The target is a DUF7448 domain-containing protein: MKIKEVNTNYILFDNGSRITFDHEQDCCETNYADFEQLEDLALEYEFENDLIFEVVPENGFRFGSKGTPMFFIPCYSDQNGYYSSDIDIFYDGRHVFNVDCEERIY

The starting minibinder is: MKARLKERLKSMSPKEKESFVLNHALLAIALAEKAGEGVIFKNLSSKEIKKVAEDVFQKYFGKPDEAIVRRVVAQIRALQ

A model of the two together, with the target as the first chain:
């Protein structure tokens, strides 16, 4: 499968599967995965139909095909220091894991 | 290079540049291996990986940042 579309909300593969995130917002934080890091890359590489995911503690996560180089998705929490900094990662609607984002205090 | 990308490159923090260089270096290696150019990801030396990371950094940002390149090399080595 190849990446078909990348935007702020998801990575969409040509088989219809998606990598997404979710965060139950308390008030004033913005927690997200920076999928647009891959926007320029994405259309040339063919993945296996089964992805492997790896947490990068307090930084984001990696994903890729078994036995291939894994791409990195930085995850950020833009906040004032009082809110949770984690997000949940989903692949094709299945919960993969919770990751702690890099906090960017404003 | 697209105008949107140029604007993003100008505003990238050191950490965003590191992620960008990492992903582009990984893509370059993966495509070279798939194309049969004699590249085998698991066999690449630190020197070869450093060259790829430096070339990617130079292409998008200019003079390579030694600390960023070193961290990119370390991350790619950890994936081998």
């Amino acid at each position: 499968m190849k990446i078909k579309e990348v935007n702020t909300n998801y990575i969409l593969f040509d088989n219809g599967s998606r990598i997404t995130f979710d965060h139950e917002q308390d008030c004033c934080e913005t927690n997200y995965a920076d999928f647009e890091q891959l926007e320029d890359l994405a259309l040339e590489y063919e993945f296996e139909n089964d992805l492997i995911f790896e947490v990068v503690p307090e930084n984001g996560f990696r994903f890729g095909s078994k036995g291939t180089p894994m791409f990195f998705i930085p995850c950020y929490s833009d906040q004032n220091g009082y809110y949770s900094s984690d997000i949940d990662i989903f692949y094709d609607g299945r919960h993969v894991f919770n990751v702690d984002c890099e906090e960017r205090i404003y | 290079m697209k105008a949107r990308l140029k604007e993003r490159l100008k505003s990238m923090s050191p950490k965003e540049k590191e992620s960008f260089v990492l992903n582009h270096a990984l893509l370059a290696i993966a495509l070279a291996e798939k194309a049969g150019e004699g590249v085998i990801f698991k066999n690449l030396s630190s020197k070869e990986i450093k060259k790829v990371a430096e070339d990617v950094f130079q292409k998008y940002f200019g003079k390579p940042d030694e600390a960023i390149v070193r961290r990119v090399v370390a991350q790619i080595r950890a994936l081998q």

Every structure and effect here is computed rather than measured, resting on a prediction model's assessment of the interface.

Problem: What happens when the binder takes F to L at position 20, in helix 2?

Solution: Predicted binding holds steady. The backbone of F20 hydrogen-bonds to target Q37, while L20 rests against that same residue, so the aromatic ring appears dispensable. The starting design remains the incumbent, the best so far and the base for the next step.

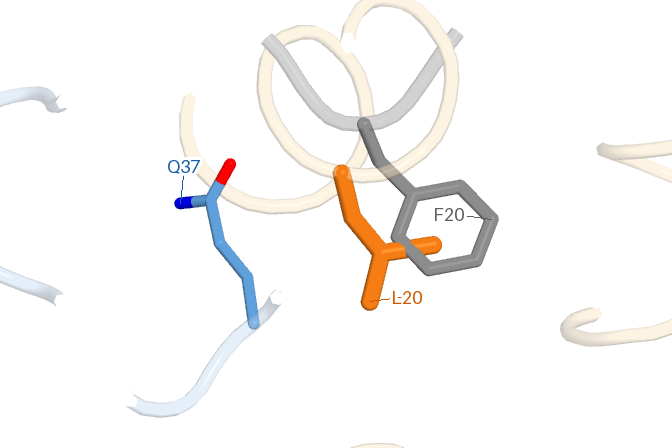
F to L at position 20 beside target Q37, with the old side chain gray, the new one orange and the target blue. Throughout, dashed lines are the polar contacts of just the one model drawn; the text goes by what most predictions agree on, which may be fewer bonds.

Problem: How does L to D at position 26, also in helix 2, fare?

Solution: It is predicted to diminish binding sharply. L26 lies against target P69 and F71, and with aspartate the binder can no longer be placed reliably. Burying a charge against these nonpolar rings is probably too costly, and the incumbent stays.

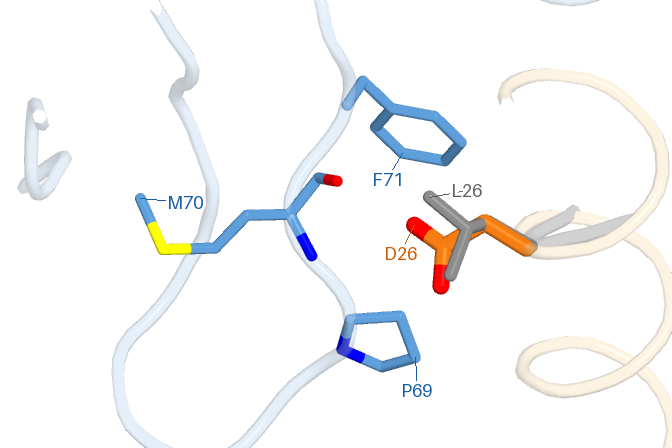
L to D at position 26, overlaid on the earlier pose, with target P69, M70 and F71.

Problem: What about K to R at position 15, early in helix 2?

Solution: Binding is expected to stay about the same. Both side chains form a salt bridge with target E102, and arginine adds a hydrogen bond to target N59. Either positive residue seems to serve, so the incumbent keeps lysine.

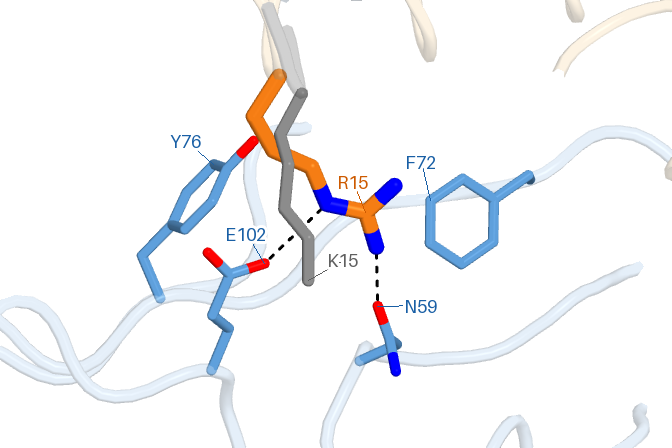
K to R at position 15, with target N59, F72, Y76 and E102.

Problem: What does F to V at position 41, in a binder loop, do?

Solution: This step leaves predicted binding largely unchanged. F41 leans on target P69, which the smaller valine only grazes. A large ring is apparently optional here, but the mutation is not carried forward.

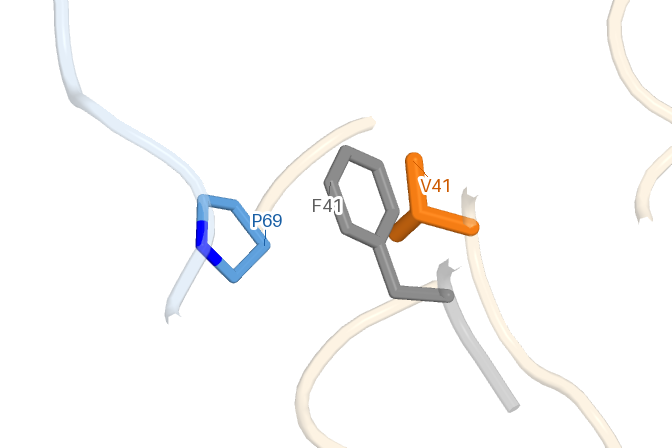
F to V at position 41, with target P69.

Problem: How does the binder respond to R to P at position 4, in helix 1?

Solution: Little changes in predicted binding, and the incumbent stands. Proline gives up arginine's salt bridges to target E36 and E39. Meanwhile, binder K2 picks up a salt bridge to E39, which may offset the loss.

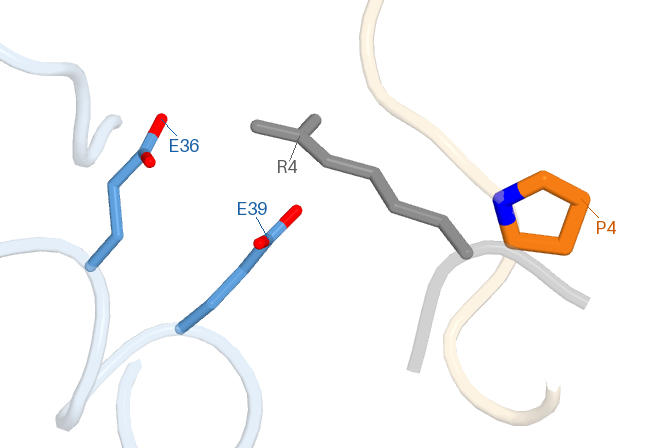
R to P at position 4, with target E36 and E39.

Problem: What follows from A to L at position 30, in helix 2?

Solution: The mutation is predicted to boost binding greatly, giving a new incumbent. Leucine touches the same target residues as alanine, Y45 and P69, but its larger nonpolar side chain probably fills the space beside them better. Contacts also shift elsewhere, with binder E16 now reaching target Y76.

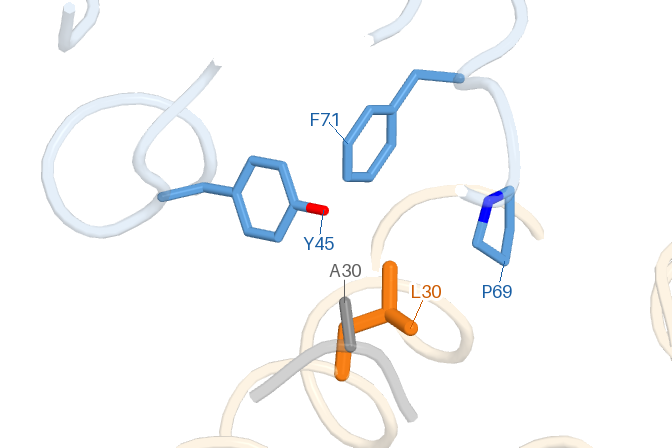
A to L at position 30, with target Y45, P69 and F71.

Problem: Next door in helix 2, what is the effect of L to H at position 31?

Solution: Predicted binding diminishes steeply, so leucine stays. L31 sits against target E44, and histidine keeps that contact while adding a hydrogen bond to it. Binder N23 loses its packing against target F72, but the contacts do not clearly explain so large a drop.

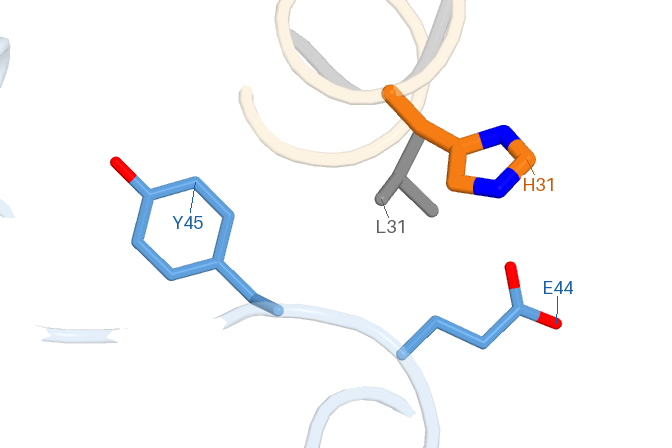
L to H at position 31, with target E44 and Y45.

Problem: Where does S to T at position 19, in helix 2, lead?

Solution: This step is predicted to diminish binding severely and is dropped. In the incumbent, S19 hydrogen-bonds to target Q37 and nestles against target F72 and P74. Threonine touches all three but loses the bond. Its extra methyl group may crowd the site and turn the hydroxyl away.

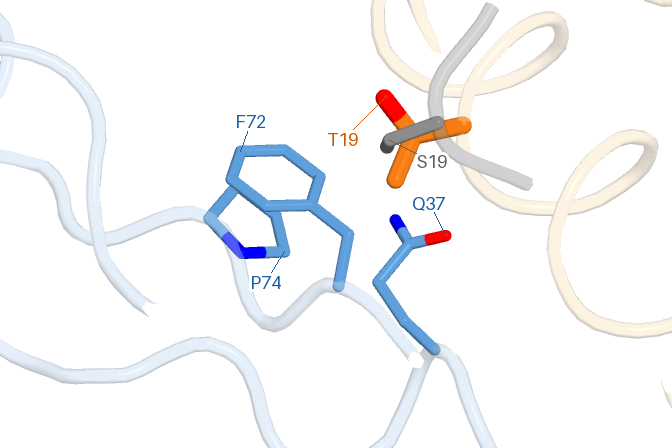
S to T at position 19, with target Q37, F72 and P74.

Problem: What comes of H to P at position 24, midway along helix 2?

Solution: Binding is expected to diminish greatly, and the incumbent is unchanged. H24 only brushes target Q37 in the incumbent, yet the proline variant has no dependable bound arrangement. Proline lacks the backbone hydrogen a helix relies on, so it likely distorts the binder's main contact helix.

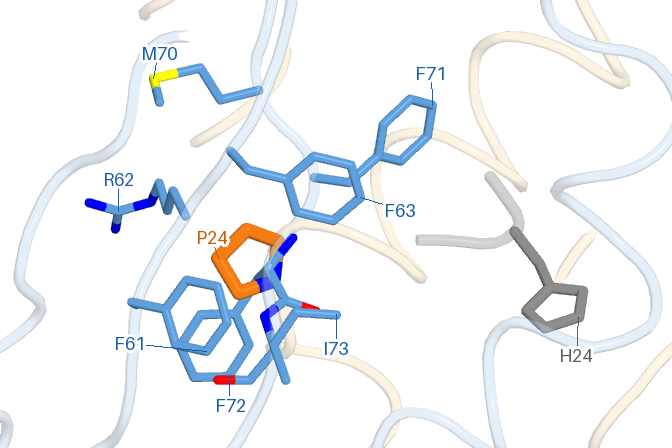
H to P at position 24, overlaid on the earlier pose, with target residues including M70, F71 and F72.

Problem: How does L to K at position 30 play out?

Solution: It is predicted to diminish binding drastically. L30 covers target Y45 and P69, whereas lysine leaves the binder's placement uncertain. Lysine has length, but its charged tip probably suits this nonpolar patch poorly. Leucine is retained.

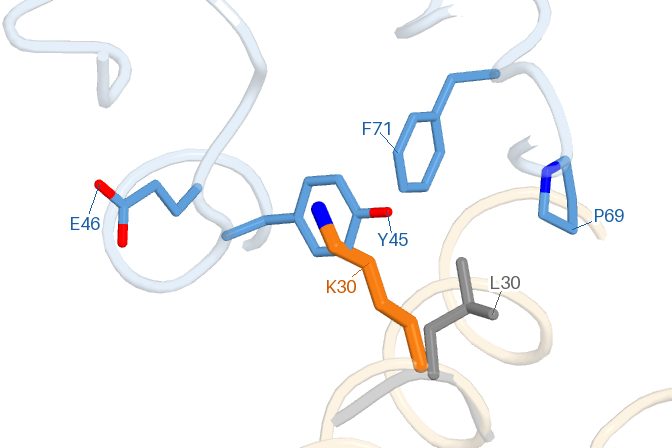
L to K at position 30, overlaid on the earlier pose, with target Y45, E46, P69 and F71.

Problem: What about K to S at position 2, in the binder's opening loop?

Solution: Predicted binding gets a boost, and this variant becomes the incumbent. Lysine's salt bridge to target E39 gives way to hydrogen bonds with E39 from both serine's backbone and its side chain. These short links may hold the glutamate more precisely than a flexible lysine does.

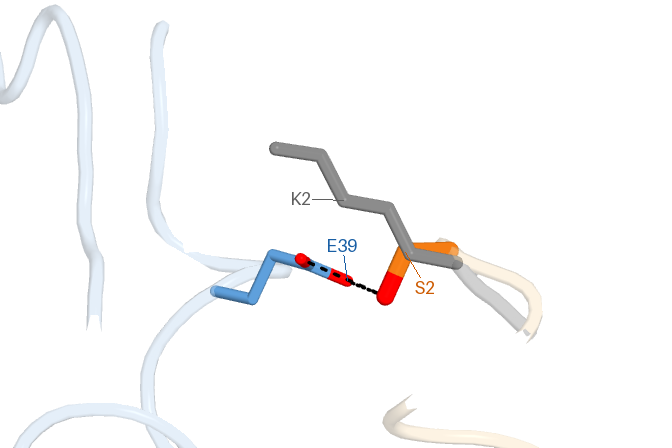
K to S at position 2, with target E39.

Problem: Over in helix 4, what does L to Q at position 79 do?

Solution: The mutation is predicted to boost binding and joins the incumbent. Glutamine preserves leucine's contact with target P69, reaches target M70 and hydrogen-bonds to its backbone. The amide plausibly satisfies a polar group that leucine cannot. Binder L30 also gains contact with target F71, while binder L26 loses touch with P69.

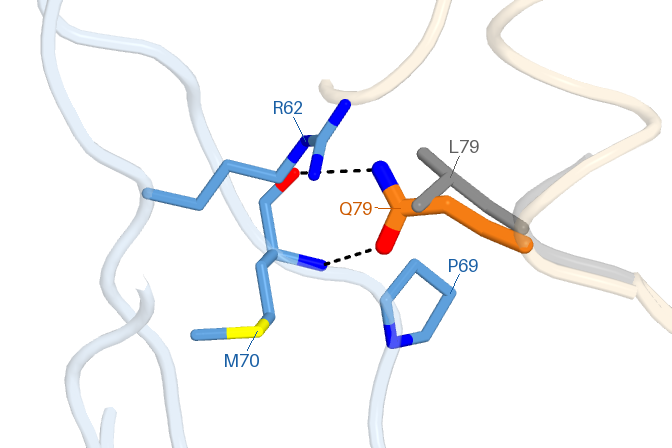
L to Q at position 79, with target R62, P69 and M70.

Problem: What happens with E to V at position 16, in helix 2?

Solution: Modelled binding diminishes sharply, so glutamate stays. Although close to the like-charged target D34, E16 forms a salt bridge with target R104 and rests on target Y76. Valine hardly reaches either partner, and binder S2 loses its bonds to target E39. A short nonpolar side chain seems a poor match here.

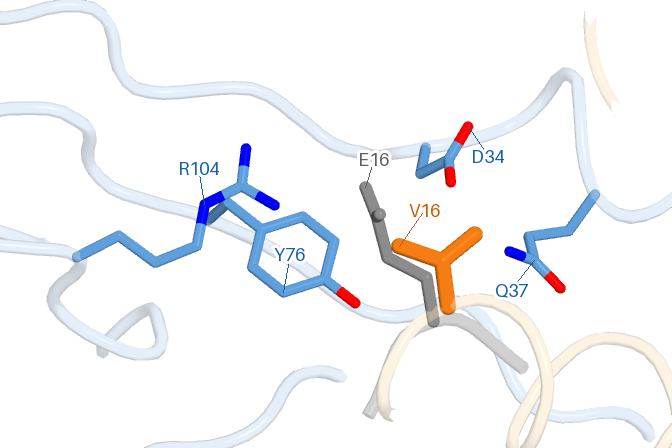
E to V at position 16, with target D34, Q37, Y76 and R104.

Problem: How does L to D at position 30 compare with the incumbent?

Solution: This step is predicted to diminish binding substantially and is set aside. Aspartate still touches target Y45 and P69, even hydrogen-bonding to the tyrosine, but loses leucine's contact with target F71. The new bond probably cannot repay the cost of stripping water from a charge.

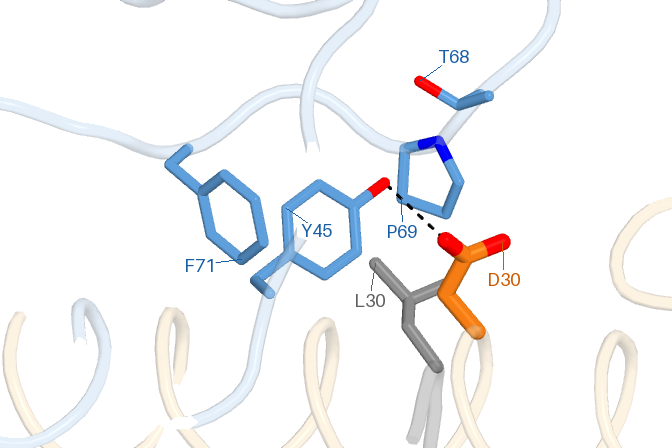
L to D at position 30, with target Y45, T68, P69 and F71.

Problem: What is the result of E to D at position 16?

Solution: Predicted binding stays level, and the incumbent keeps E16. The shorter aspartate loses the salt bridge to target R104 but hydrogen-bonds to target Y76. Set beside valine, this suggests that the site needs a polar or acidic group more than that particular bridge.

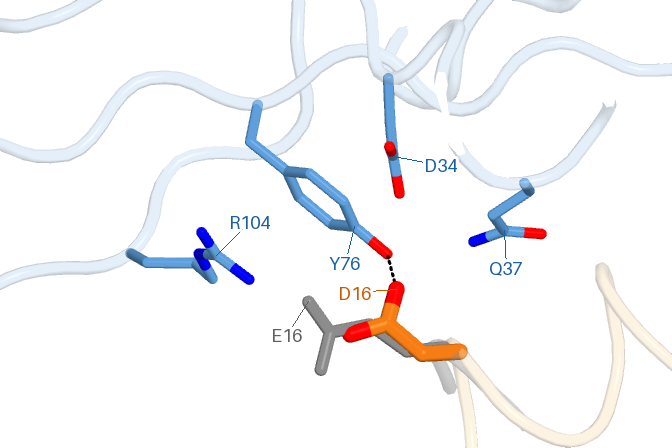
E to D at position 16, with target D34, Q37, Y76 and R104.

Problem: What does the binder's loop make of F to Q at position 41?

Solution: The mutation is predicted to diminish binding and is not kept. F41's contact with target P69 disappears, glutamine finds no lasting partner, and binder H24 loses a hydrogen bond to target D40. Since valine is tolerated in an earlier incumbent, nonpolar character may matter more than size.

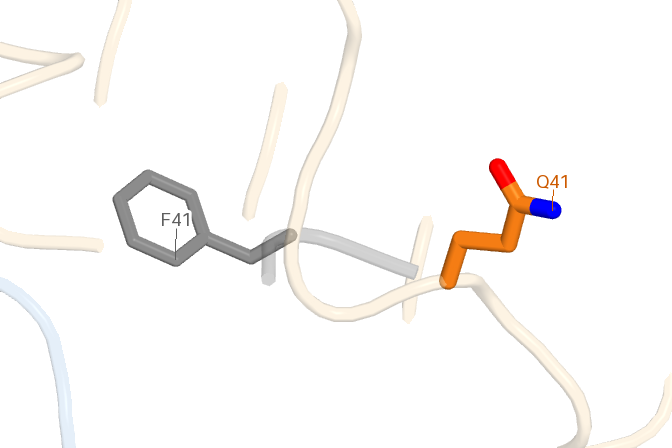
F to Q at position 41, with the old binder overlaid on the new pose.

The best design overall carries A to L at position 30, K to S at position 2 and L to Q at position 79, which together are predicted to boost binding greatly over the start: MSARLKERLKSMSPKEKESFVLNHALLAILLAEKAGEGVIFKNLSSKEIKKVAEDVFQKYFGKPDEAIVRRVVAQIRAQQ

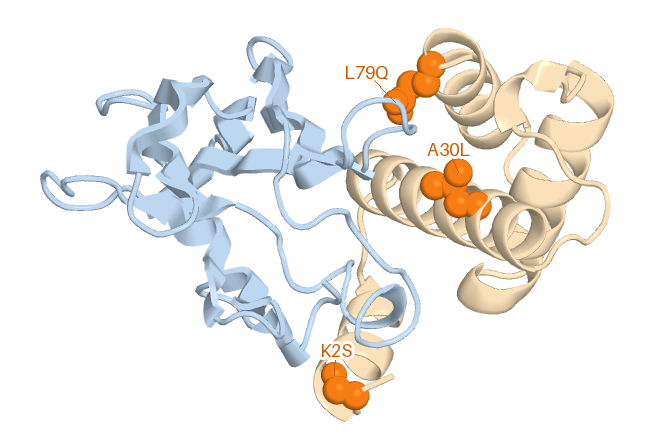
The final complex, with the target pale blue, the binder pale orange and side chains that differ from the start as orange spheres.

For this target, the predictions favor an unbroken helix 2 that lays nonpolar side chains, binder L26, L27 and L30, across target Y45, P69 and F71. Leucine is the best residue tried at position 30, and it is also preferred to histidine at 31. Binder position 41, beside target P69, seems best kept nonpolar.

Around that patch, they favor well-fitted polar groups on the binder: serine at 19 for target Q37, an acidic residue at 16 near target Y76 and R104, lysine or arginine at 15 for target E102, serine at 2 for target E39, and glutamine at 79 for the backbone of target M70.

The changes to avoid are aspartate at 26, either charge at 30, proline in the middle of helix 2, threonine at 19 and valine at 16. An added hydrogen bond is no guarantee of better predicted binding, especially where it comes at the expense of a leucine on the main contact helix.